Designing a nanobody against a Pleurocapsa DUF4160 protein

Target, a DUF4160 domain-containing protein (possibly a single domain of it) from an unclassified Pleurocapsa: MGRIEELNIKGLQAFFRSSDHHPSHFHVKKSGKWEIRVYILTSSKNGLDYSFKFPKNNSVNLTSKEEKAILDFVTSNREKLLLDWSTQVCVREKMSDEP

Starting nanobody: QVQLQESGGGLVQAGGSLRLSCAASGTLLSLYQVGWYRQAPGKERELVAGIERFDELEYADSVKSRFTISRDNAKNTVYLQMNSLKPEDTAVYYCAAIRYGRPSDLYWGQGTQVTVSS

This is the structural model for those sequences.
Amino acid sequence: MGRIEELNIKGLQAFFRSSDHHPSHFHVKKSGKWEIRVYILTSSKNGLDYSFKFPKNNSVNLTSKEEKAILDFVTSNREKLLLDWSTQVCVREKMSDEP
Amino acid sequence: QVQLQESGGGLVQAGGSLRLSCAASGTLLSLYQVGWYRQAPGKERELVAGIERFDELEYADSVKSRFTISRDNAKNTVYLQMNSLKPEDTAVYYCAAIRYGRPSDLYWGQGTQVTVSS
């Protein structure tokens, strides 16, 4: 699991998982609150592209401020994030290579 | 207004099968990741099975190979096929939907009781 130290937002941690799936993404976690997958290629200046990890509780309180800050980070660091995805993440294919 | 309605619960003997349905109104479930949760008395609610974005499936270890989640977009419904049921599967089962790109749109059904007798 590779931490993304460049995301400097109080209370949030960003990271890559060592084994994950397409399309390219990283994770942002607010401890005890939520975790999202942020899709690197499809996040644009007009909107963050993300999905929630299924919550344990019924809380999905990602704020507009947090959303904008994460979006600004992705758009400013896209090439580095894609390189890190390609070098740090072992991408598993669905079902097709099962021995 | 978005509403989720579970159905298909009931009493079943151990080893039996049930199929739960989560039908949506007021929206298209194809725009959502959808999961089945369960809560037994005195326990925390837990994710049982989910269909995430890009058709990624998630199952709790306790139900792997016994439960299958599926989606029928034409019927705007998500199913949970539960086979080889055990008494420890007894719980209220809830479906939940989270809209892609708008996670503040988290919706829950009212739940359906599943009771597995030994």

The site spans target strands carrying Arg37, Tyr39, Tyr50 and Phe52, and loops carrying Pro23, Asp49, Phe54 and Pro55. It mixes greasy rings with charged groups, and the binder meets it with all three CDR loops and some framework. Numbering runs sequentially along each chain, without an antibody scheme. All structures and binding effects here come from computational prediction, and none from laboratory measurement. The starting nanobody serves as the current lead until a variant outperforms it.

Trial 1. What does valine in place of the binder's Phe54, in CDR2, do? Result: Predicted binding is reduced, and the lead stays. The phenylalanine rests against target Pro23 and Tyr39, and its backbone hydrogen-bonds to Lys94. The variant cannot be placed reliably, perhaps because valine is too short to replace the ring's packing.

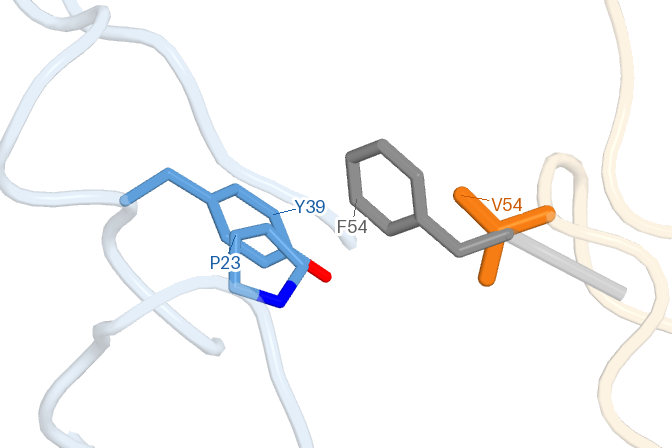
Valine for binder Phe54, overlaid on the earlier pose near Pro23 and Tyr39, with the old side chain gray, the new one orange and target residues blue. The close-ups each come from a single predicted structure, whose polar contacts are dashed; the text follows the consensus of the predictions, so the two can differ.

Trial 2. What follows from alanine in place of the binder's Gly35, in CDR1? Result: Predicted binding is essentially unchanged, so glycine remains. Glycine only grazes target Phe54, whereas alanine packs against it. There seems to be room for a methyl group but little reward for it.

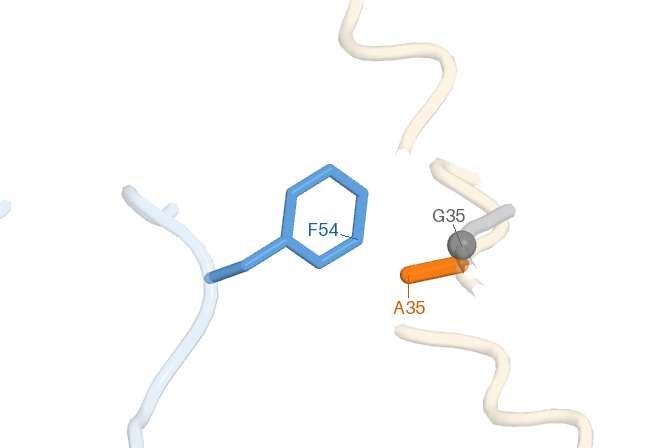
Alanine for binder Gly35, beside target Phe54.

Trial 3. How does the binder fare with threonine in place of Gly35 (CDR1), leucine in place of Ile51 (CDR2) and valine in place of Ile98 (CDR3)? Result: It underperforms in silico and is dropped. Gly35 and Ile51 only brush target Phe54, while Ile98 lies against Phe52 and Pro55. No dependable pose emerges. Crowding at 35 or lost reach at 98 is plausible, but the substitutions cannot be judged separately.

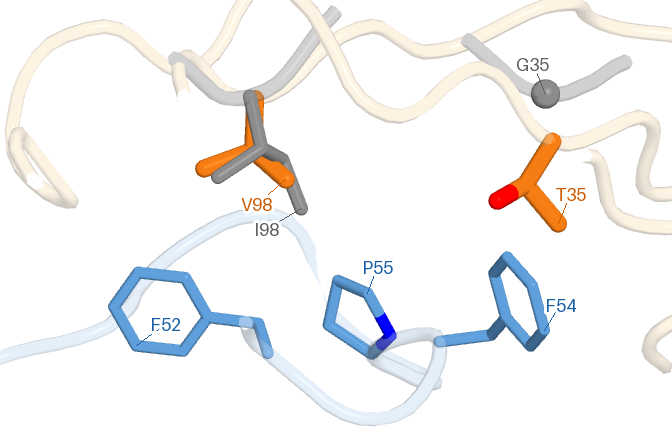
Valine for binder Ile98 and threonine for Gly35, near target Phe52, Phe54 and Pro55.

Trial 4. What is the effect of arginine in place of the binder's Gly101, in CDR3? Result: The predicted effect is positive, and this becomes the current lead. Arginine preserves glycine's backbone hydrogen bond with target Tyr50 and adds packing and a salt bridge with Asp49. Binder Arg45 also gains a hydrogen bond to Asn58, and binder Tyr100 settles against Ser51. A long cation probably suits this acidic edge.

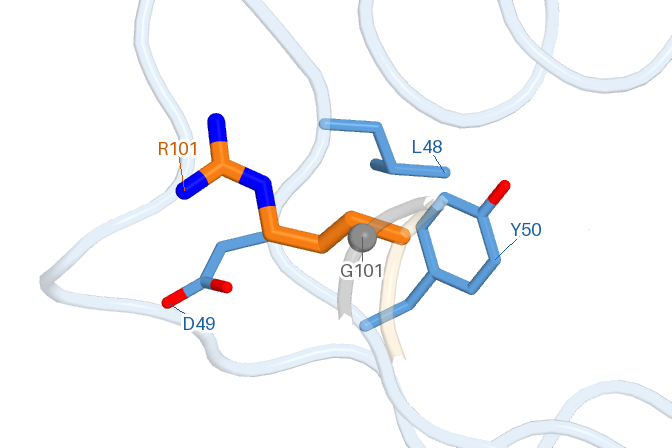
Arginine for binder Gly101, with target Leu48, Asp49 and Tyr50.

Trial 5. What happens with tryptophan in place of the binder's Ile98, in CDR3? Result: Predicted binding is reduced, so isoleucine stays. Tryptophan trades contact with target Phe52 for Phe54 and Pro55. Binder Glu58 gains packing on Phe54, but Gln33 loses it, and the binder's Arg45 and Arg53 lose touch with Asn58 and Ser51 respectively. The rigid double ring may unsettle its neighbours.

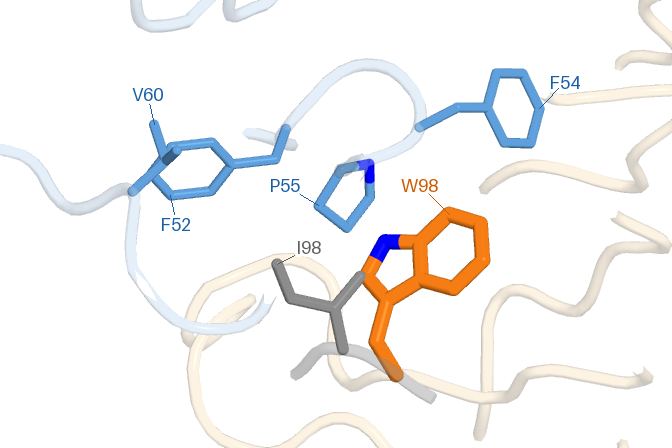
Tryptophan for binder Ile98, among target Phe52, Phe54, Pro55 and Val60.

Trial 6. What does arginine in place of the binder's Gly50, in CDR2, bring? Result: The predicted effect is strongly negative, and the lead holds. Glycine skims target Phe54, and with arginine no trustworthy complex forms. A large cation probably lacks room here and may be repelled by target Arg37 and Lys53.

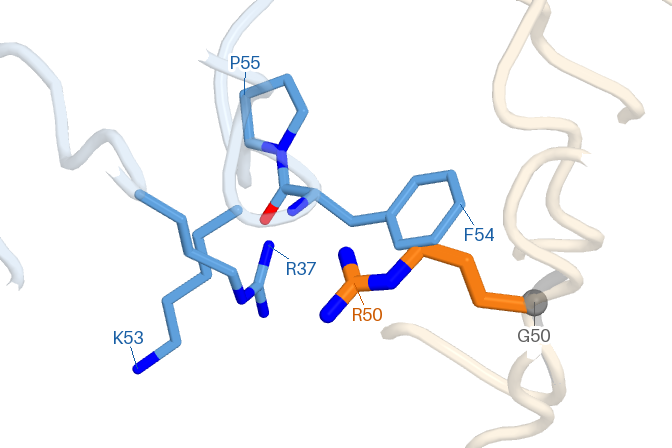
Arginine for binder Gly50, overlaid on the earlier pose near target Arg37, Lys53, Phe54 and Pro55.

Trial 7. How does the binder respond to leucine in place of Gln33 (CDR1), tryptophan in place of Arg101 and aspartate in place of Leu106 (both CDR3)? Result: It underperforms by a wide margin in silico and is discarded. Its pose is uncertain. Leucine cannot reproduce Gln33's hydrogen bond to the target's Phe52 backbone, tryptophan cannot salt-bridge with Asp49, and aspartate puts charge where Leu106 covers Pro55. Any of these could contribute.

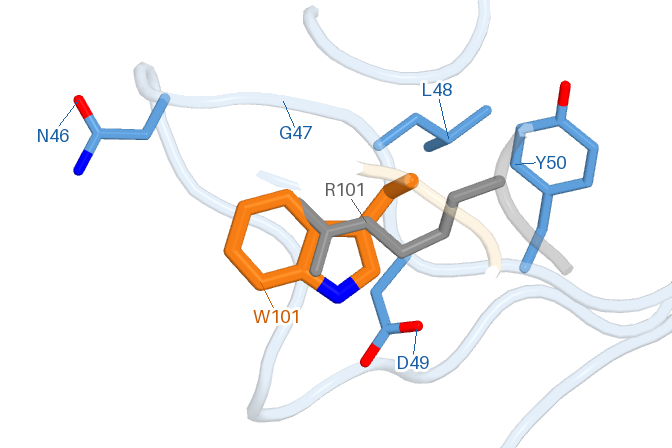
Tryptophan for binder Arg101, near target Leu48, Asp49 and Tyr50.

Trial 8. What comes of tryptophan in place of the binder's Glu52, in CDR2? Result: Predicted binding is reduced, and glutamate is retained. Glutamate salt-bridges with target Arg37 and touches Phe54. Tryptophan spreads over Arg37, Phe52, Lys53 and Phe54, while binder Glu56 takes up a bridge to Arg37. Broader packing apparently cannot replace a well-placed charge.

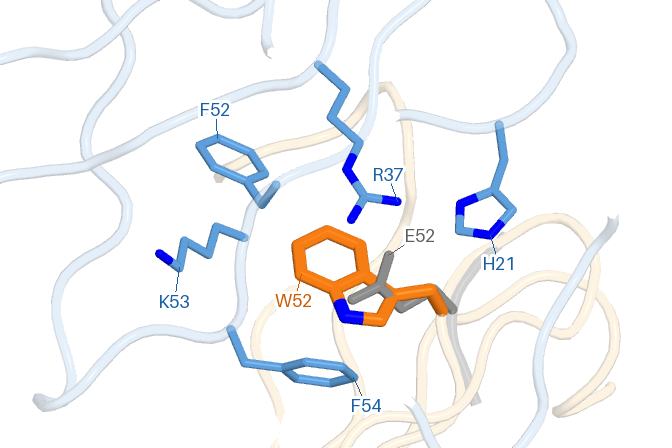
Tryptophan for binder Glu52, with target Arg37, Phe52, Lys53 and Phe54.

Trial 9. What if the binder has tyrosine in place of Phe54 (CDR2), lysine in place of Tyr100 and phenylalanine in place of Pro103 (both CDR3)? Result: The predicted effect is negative, and none is kept. Tyr54 holds the ring's packing and adds hydrogen bonds to target Thr42 and Asp49. Lys100 touches Tyr50 instead of Ser51, Phe103 gives up proline's contacts with Phe52 and Leu62, and binder Arg101 loses its backbone bond to Tyr50. A disturbed CDR3 may share the blame.

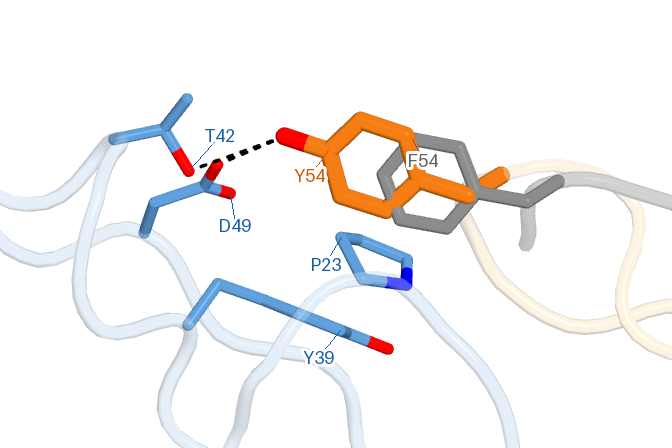
Tyrosine for binder Phe54, with target Pro23, Tyr39, Thr42 and Asp49.

Trial 10. How does lysine in place of the binder's Phe54, in CDR2, perform? Result: Predicted binding is sharply reduced, leaving the lead as it is. The contacts with target Pro23 and Tyr39 give way to an unreliable pose. Lysine is long but offers no flat face, which suggests this patch favors a nonpolar ring.

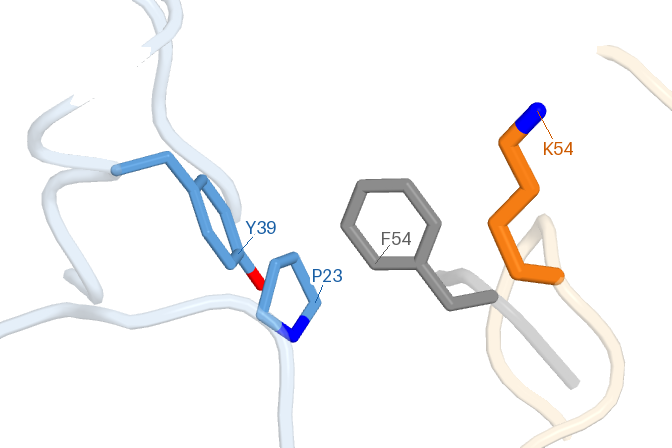
Lysine for binder Phe54, overlaid on the earlier pose beside target Pro23 and Tyr39.

Trial 11. What about glutamate in place of the binder's Arg53, in CDR2? Result: The variant falls far behind in silico and is set aside. Arginine lies against target Tyr39 and Ser51 and salt-bridges with Asp49. Glutamate yields no convincing pose, probably because it removes that anchor and sets acid against acid.

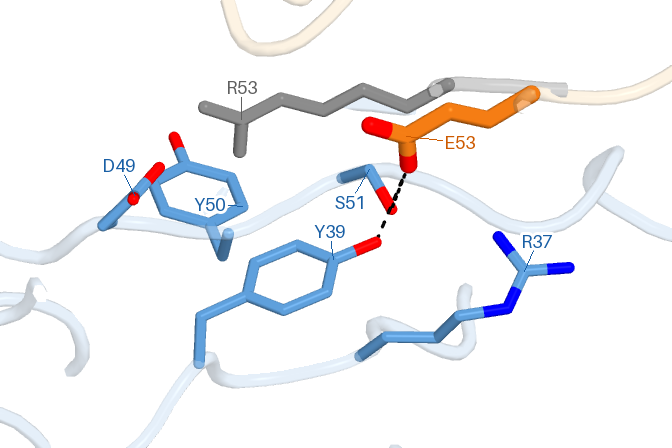
Glutamate for binder Arg53, overlaid on the earlier pose near target Tyr39, Asp49 and Ser51.

Trial 12. What does leucine in place of the same Arg53 do? Result: The predicted effect is strongly negative, and arginine stays. Leucine makes no lasting target contact, the pose moves, and binder Phe54 leaves Pro23 and Tyr39. Since a neutral side chain also does badly, arginine's charge and reach seem to help position CDR2.

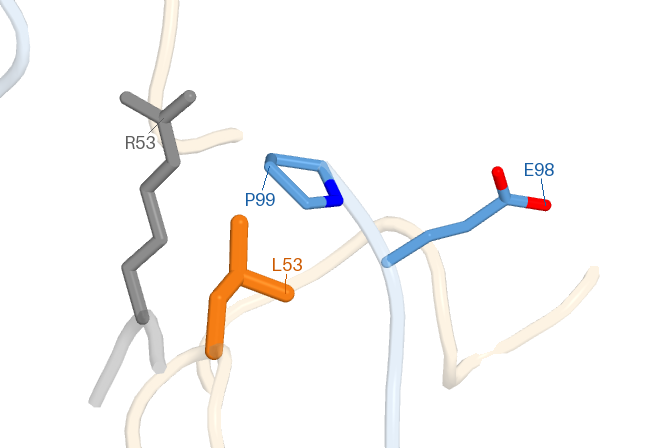
Leucine for binder Arg53, with the old binder overlaid on the new pose near target Glu98 and Pro99.

Trial 13. How does the binder do with glutamine in place of Glu56, lysine in place of Tyr59 (both CDR2) and methionine in place of Ile98 (CDR3)? Result: Predicted binding is improved, and all three enter the current lead. Position 56 swaps packing on target His21 for a hydrogen bond to Arg37. Lys59 grazes Asp97, where tyrosine had no stable contact, and flexible Met98 reaches Phe54 as well as Phe52. Binder Glu58 gains a bridge to Arg37, Tyr37 packs on Phe54, and Tyr100 pairs backbones with Phe52, although Arg101 loses its Tyr50 backbone bond and Asp49 packing. No single substitution can take the credit.

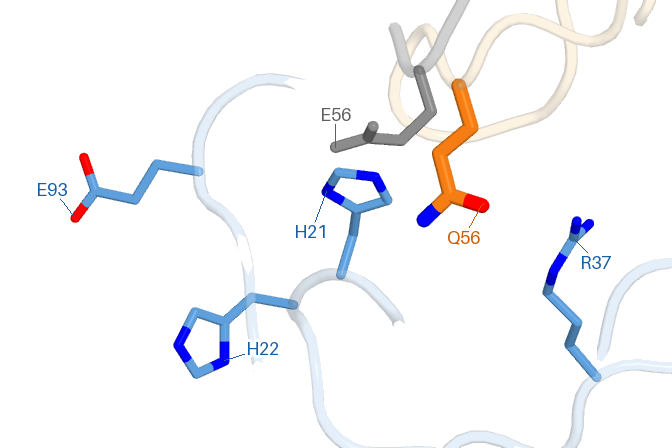
Glutamine for binder Glu56, near target His21, His22, Arg37 and Glu93.

Trial 14. What does tyrosine in place of the binder's Phe54, in CDR2, do alone? Result: It underperforms in silico, so phenylalanine remains. The ring still meets target Pro23 and Tyr39 and adds a hydrogen bond to Asp49, but binder Tyr100 loses its backbone bond with Phe52. An extra hydrogen bond need not repay the cost of accommodating a hydroxyl.

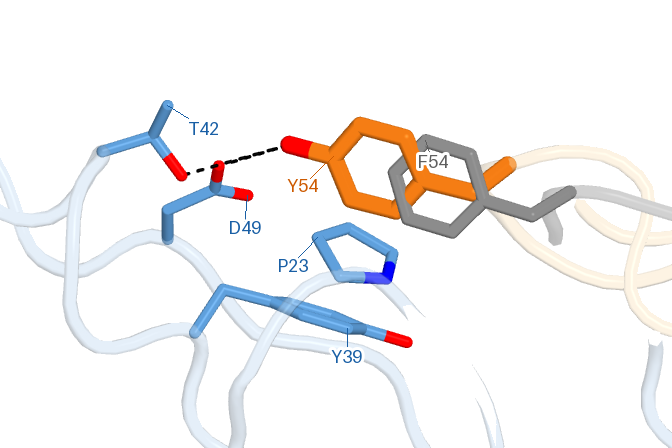
Tyrosine for binder Phe54, beside target Pro23, Tyr39, Thr42 and Asp49.

Trial 15. What follows from methionine in place of the binder's Val34, in CDR1? Result: The variant outperforms in silico and becomes the current lead. Both residues only brush target Phe54, though binder Glu52 now packs on Lys53. Direct contacts do not explain the gain, which might come from packing inside the nanobody.

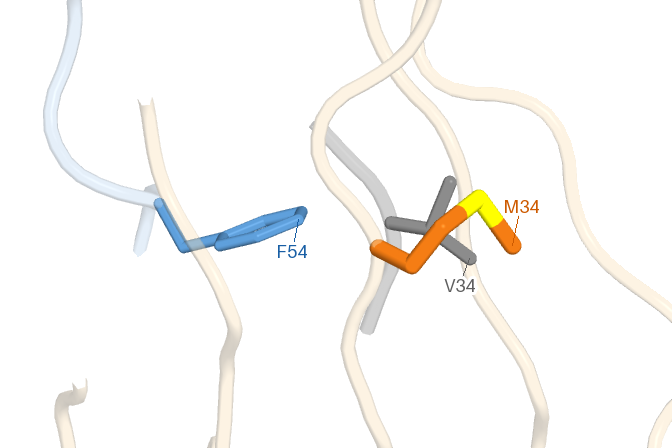
Methionine for binder Val34, near target Phe54.

Trial 16. What happens to the binder with isoleucine in place of Leu57 (CDR2), tyrosine in place of Ser104 and threonine in place of Leu106 (both CDR3)? Result: Predicted binding is greatly reduced, and the lead stands. Where serine skims target Ser59, Tyr104 hydrogen-bonds to Tyr50 and Glu67 and packs on Tyr50, Asn61 and Leu62. However, position 57 loses Met95, position 106 loses Pro55, and binder Gln56 and Glu58 let go of Arg37. These losses seem to outweigh the new contacts.

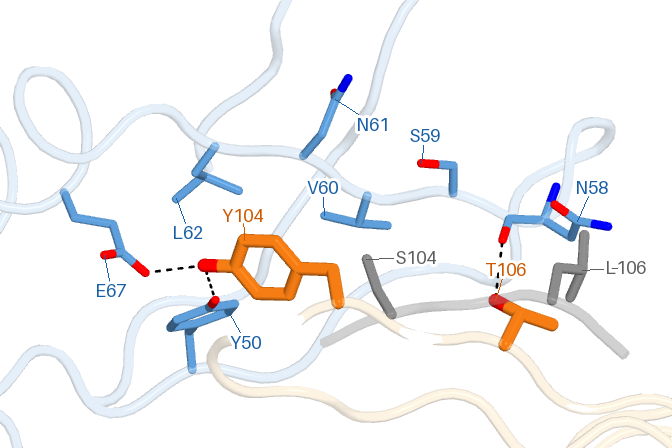
Tyrosine for binder Ser104 and threonine for Leu106, near target Tyr50, Ser59, Asn61, Leu62 and Glu67.

Trial 17. How does methionine in place of the binder's Glu52, in CDR2, fare? Result: The predicted effect is strongly negative, so glutamate stays. It bridges to target Arg37, packs on Lys53 and Phe54, and hydrogen-bonds to the Phe54 backbone. Methionine leaves the pose unresolved. As with tryptophan, the missing carboxylate is the likely cause.

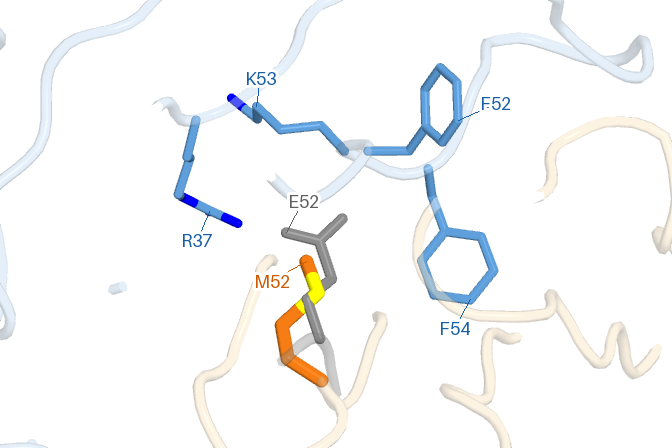
Methionine for binder Glu52, overlaid on the earlier pose near target Arg37, Phe52, Lys53 and Phe54.

Trial 18. With Met34 present, what does tyrosine in place of the binder's Phe54 do? Result: Predicted binding is reduced, and phenylalanine is kept. Both rings pack on target Pro23 and Tyr39, so the contacts show no clear cause. Tyrosine trails with or without a hydrogen bond, hinting that the hydroxyl itself is unwelcome.

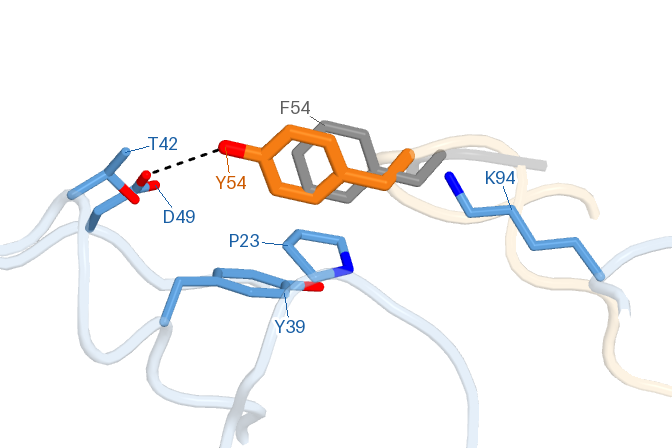
Tyrosine for binder Phe54, with target Pro23, Tyr39, Thr42, Asp49 and Lys94.

Trial 19. What does tyrosine in place of the binder's Ser104, in CDR3, do alone? Result: Predicted binding is about the same, and serine remains. A glancing contact with target Ser59 becomes packing on Asn61, and binder Gln56 gains a hydrogen bond to the His22 backbone. This neutrality suggests that the drop in trial 16 involves position 57, position 106 or the combination.

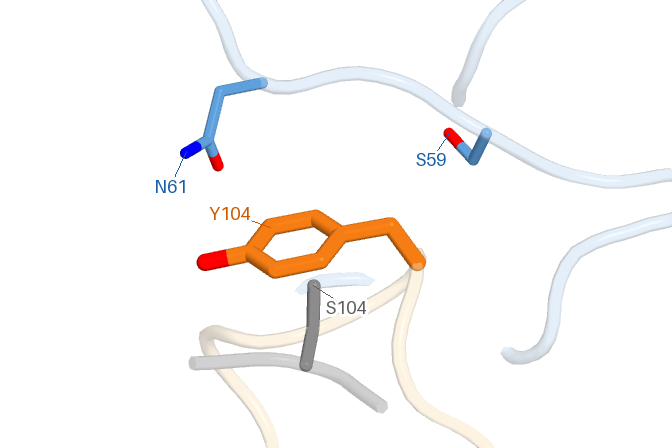
Tyrosine for binder Ser104, with the old binder overlaid on the new pose near target Ser59 and Asn61.

The best design overall comes from trial 15 and carries Met34, Gln56, Lys59, Met98 and Arg101. It far outperforms the starting nanobody in silico, with a moderately confident predicted interface.

Final nanobody: QVQLQESGGGLVQAGGSLRLSCAASGTLLSLYQMGWYRQAPGKERELVAGIERFDQLEKADSVKSRFTISRDNAKNTVYLQMNSLKPEDTAVYYCAAMRYRRPSDLYWGQGTQVTVSS

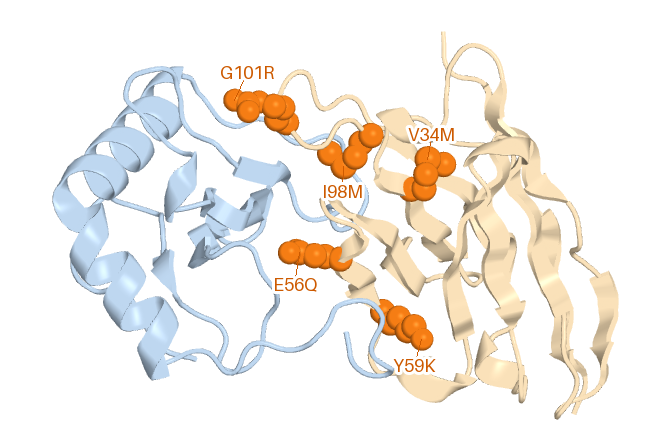
The final complex, with the target pale blue, the binder pale orange and side chains that differ from the start as orange spheres.

The predictions favor a binder anchored through CDR2: an acid at 52 facing target Arg37, arginine at 53 facing Asp49, and phenylalanine at 54 against Pro23 and Tyr39. Binder Gln56 and Glu58 reinforce the hold on Arg37, with Glu58 also bridging to Arg17 and Lys53, while Leu57 covers Met95.

Around target Phe52, Phe54 and Pro55, they favor close packing from binder Gln33, Tyr37, Leu47, Met98 and Leu106, supported by hydrogen bonds to the target backbone. Methionine is preferred to valine at 34, and arginine to glycine at 101, where it ends up against Tyr50 and bonded to the Leu48 backbone.

They disfavor removing the charges at binder positions 52 and 53, putting valine, lysine or tyrosine at 54, and adding bulk such as arginine at 50 or tryptophan at 98. Extra contacts alone, as with Ala35 or Tyr104, bring no clear predicted gain.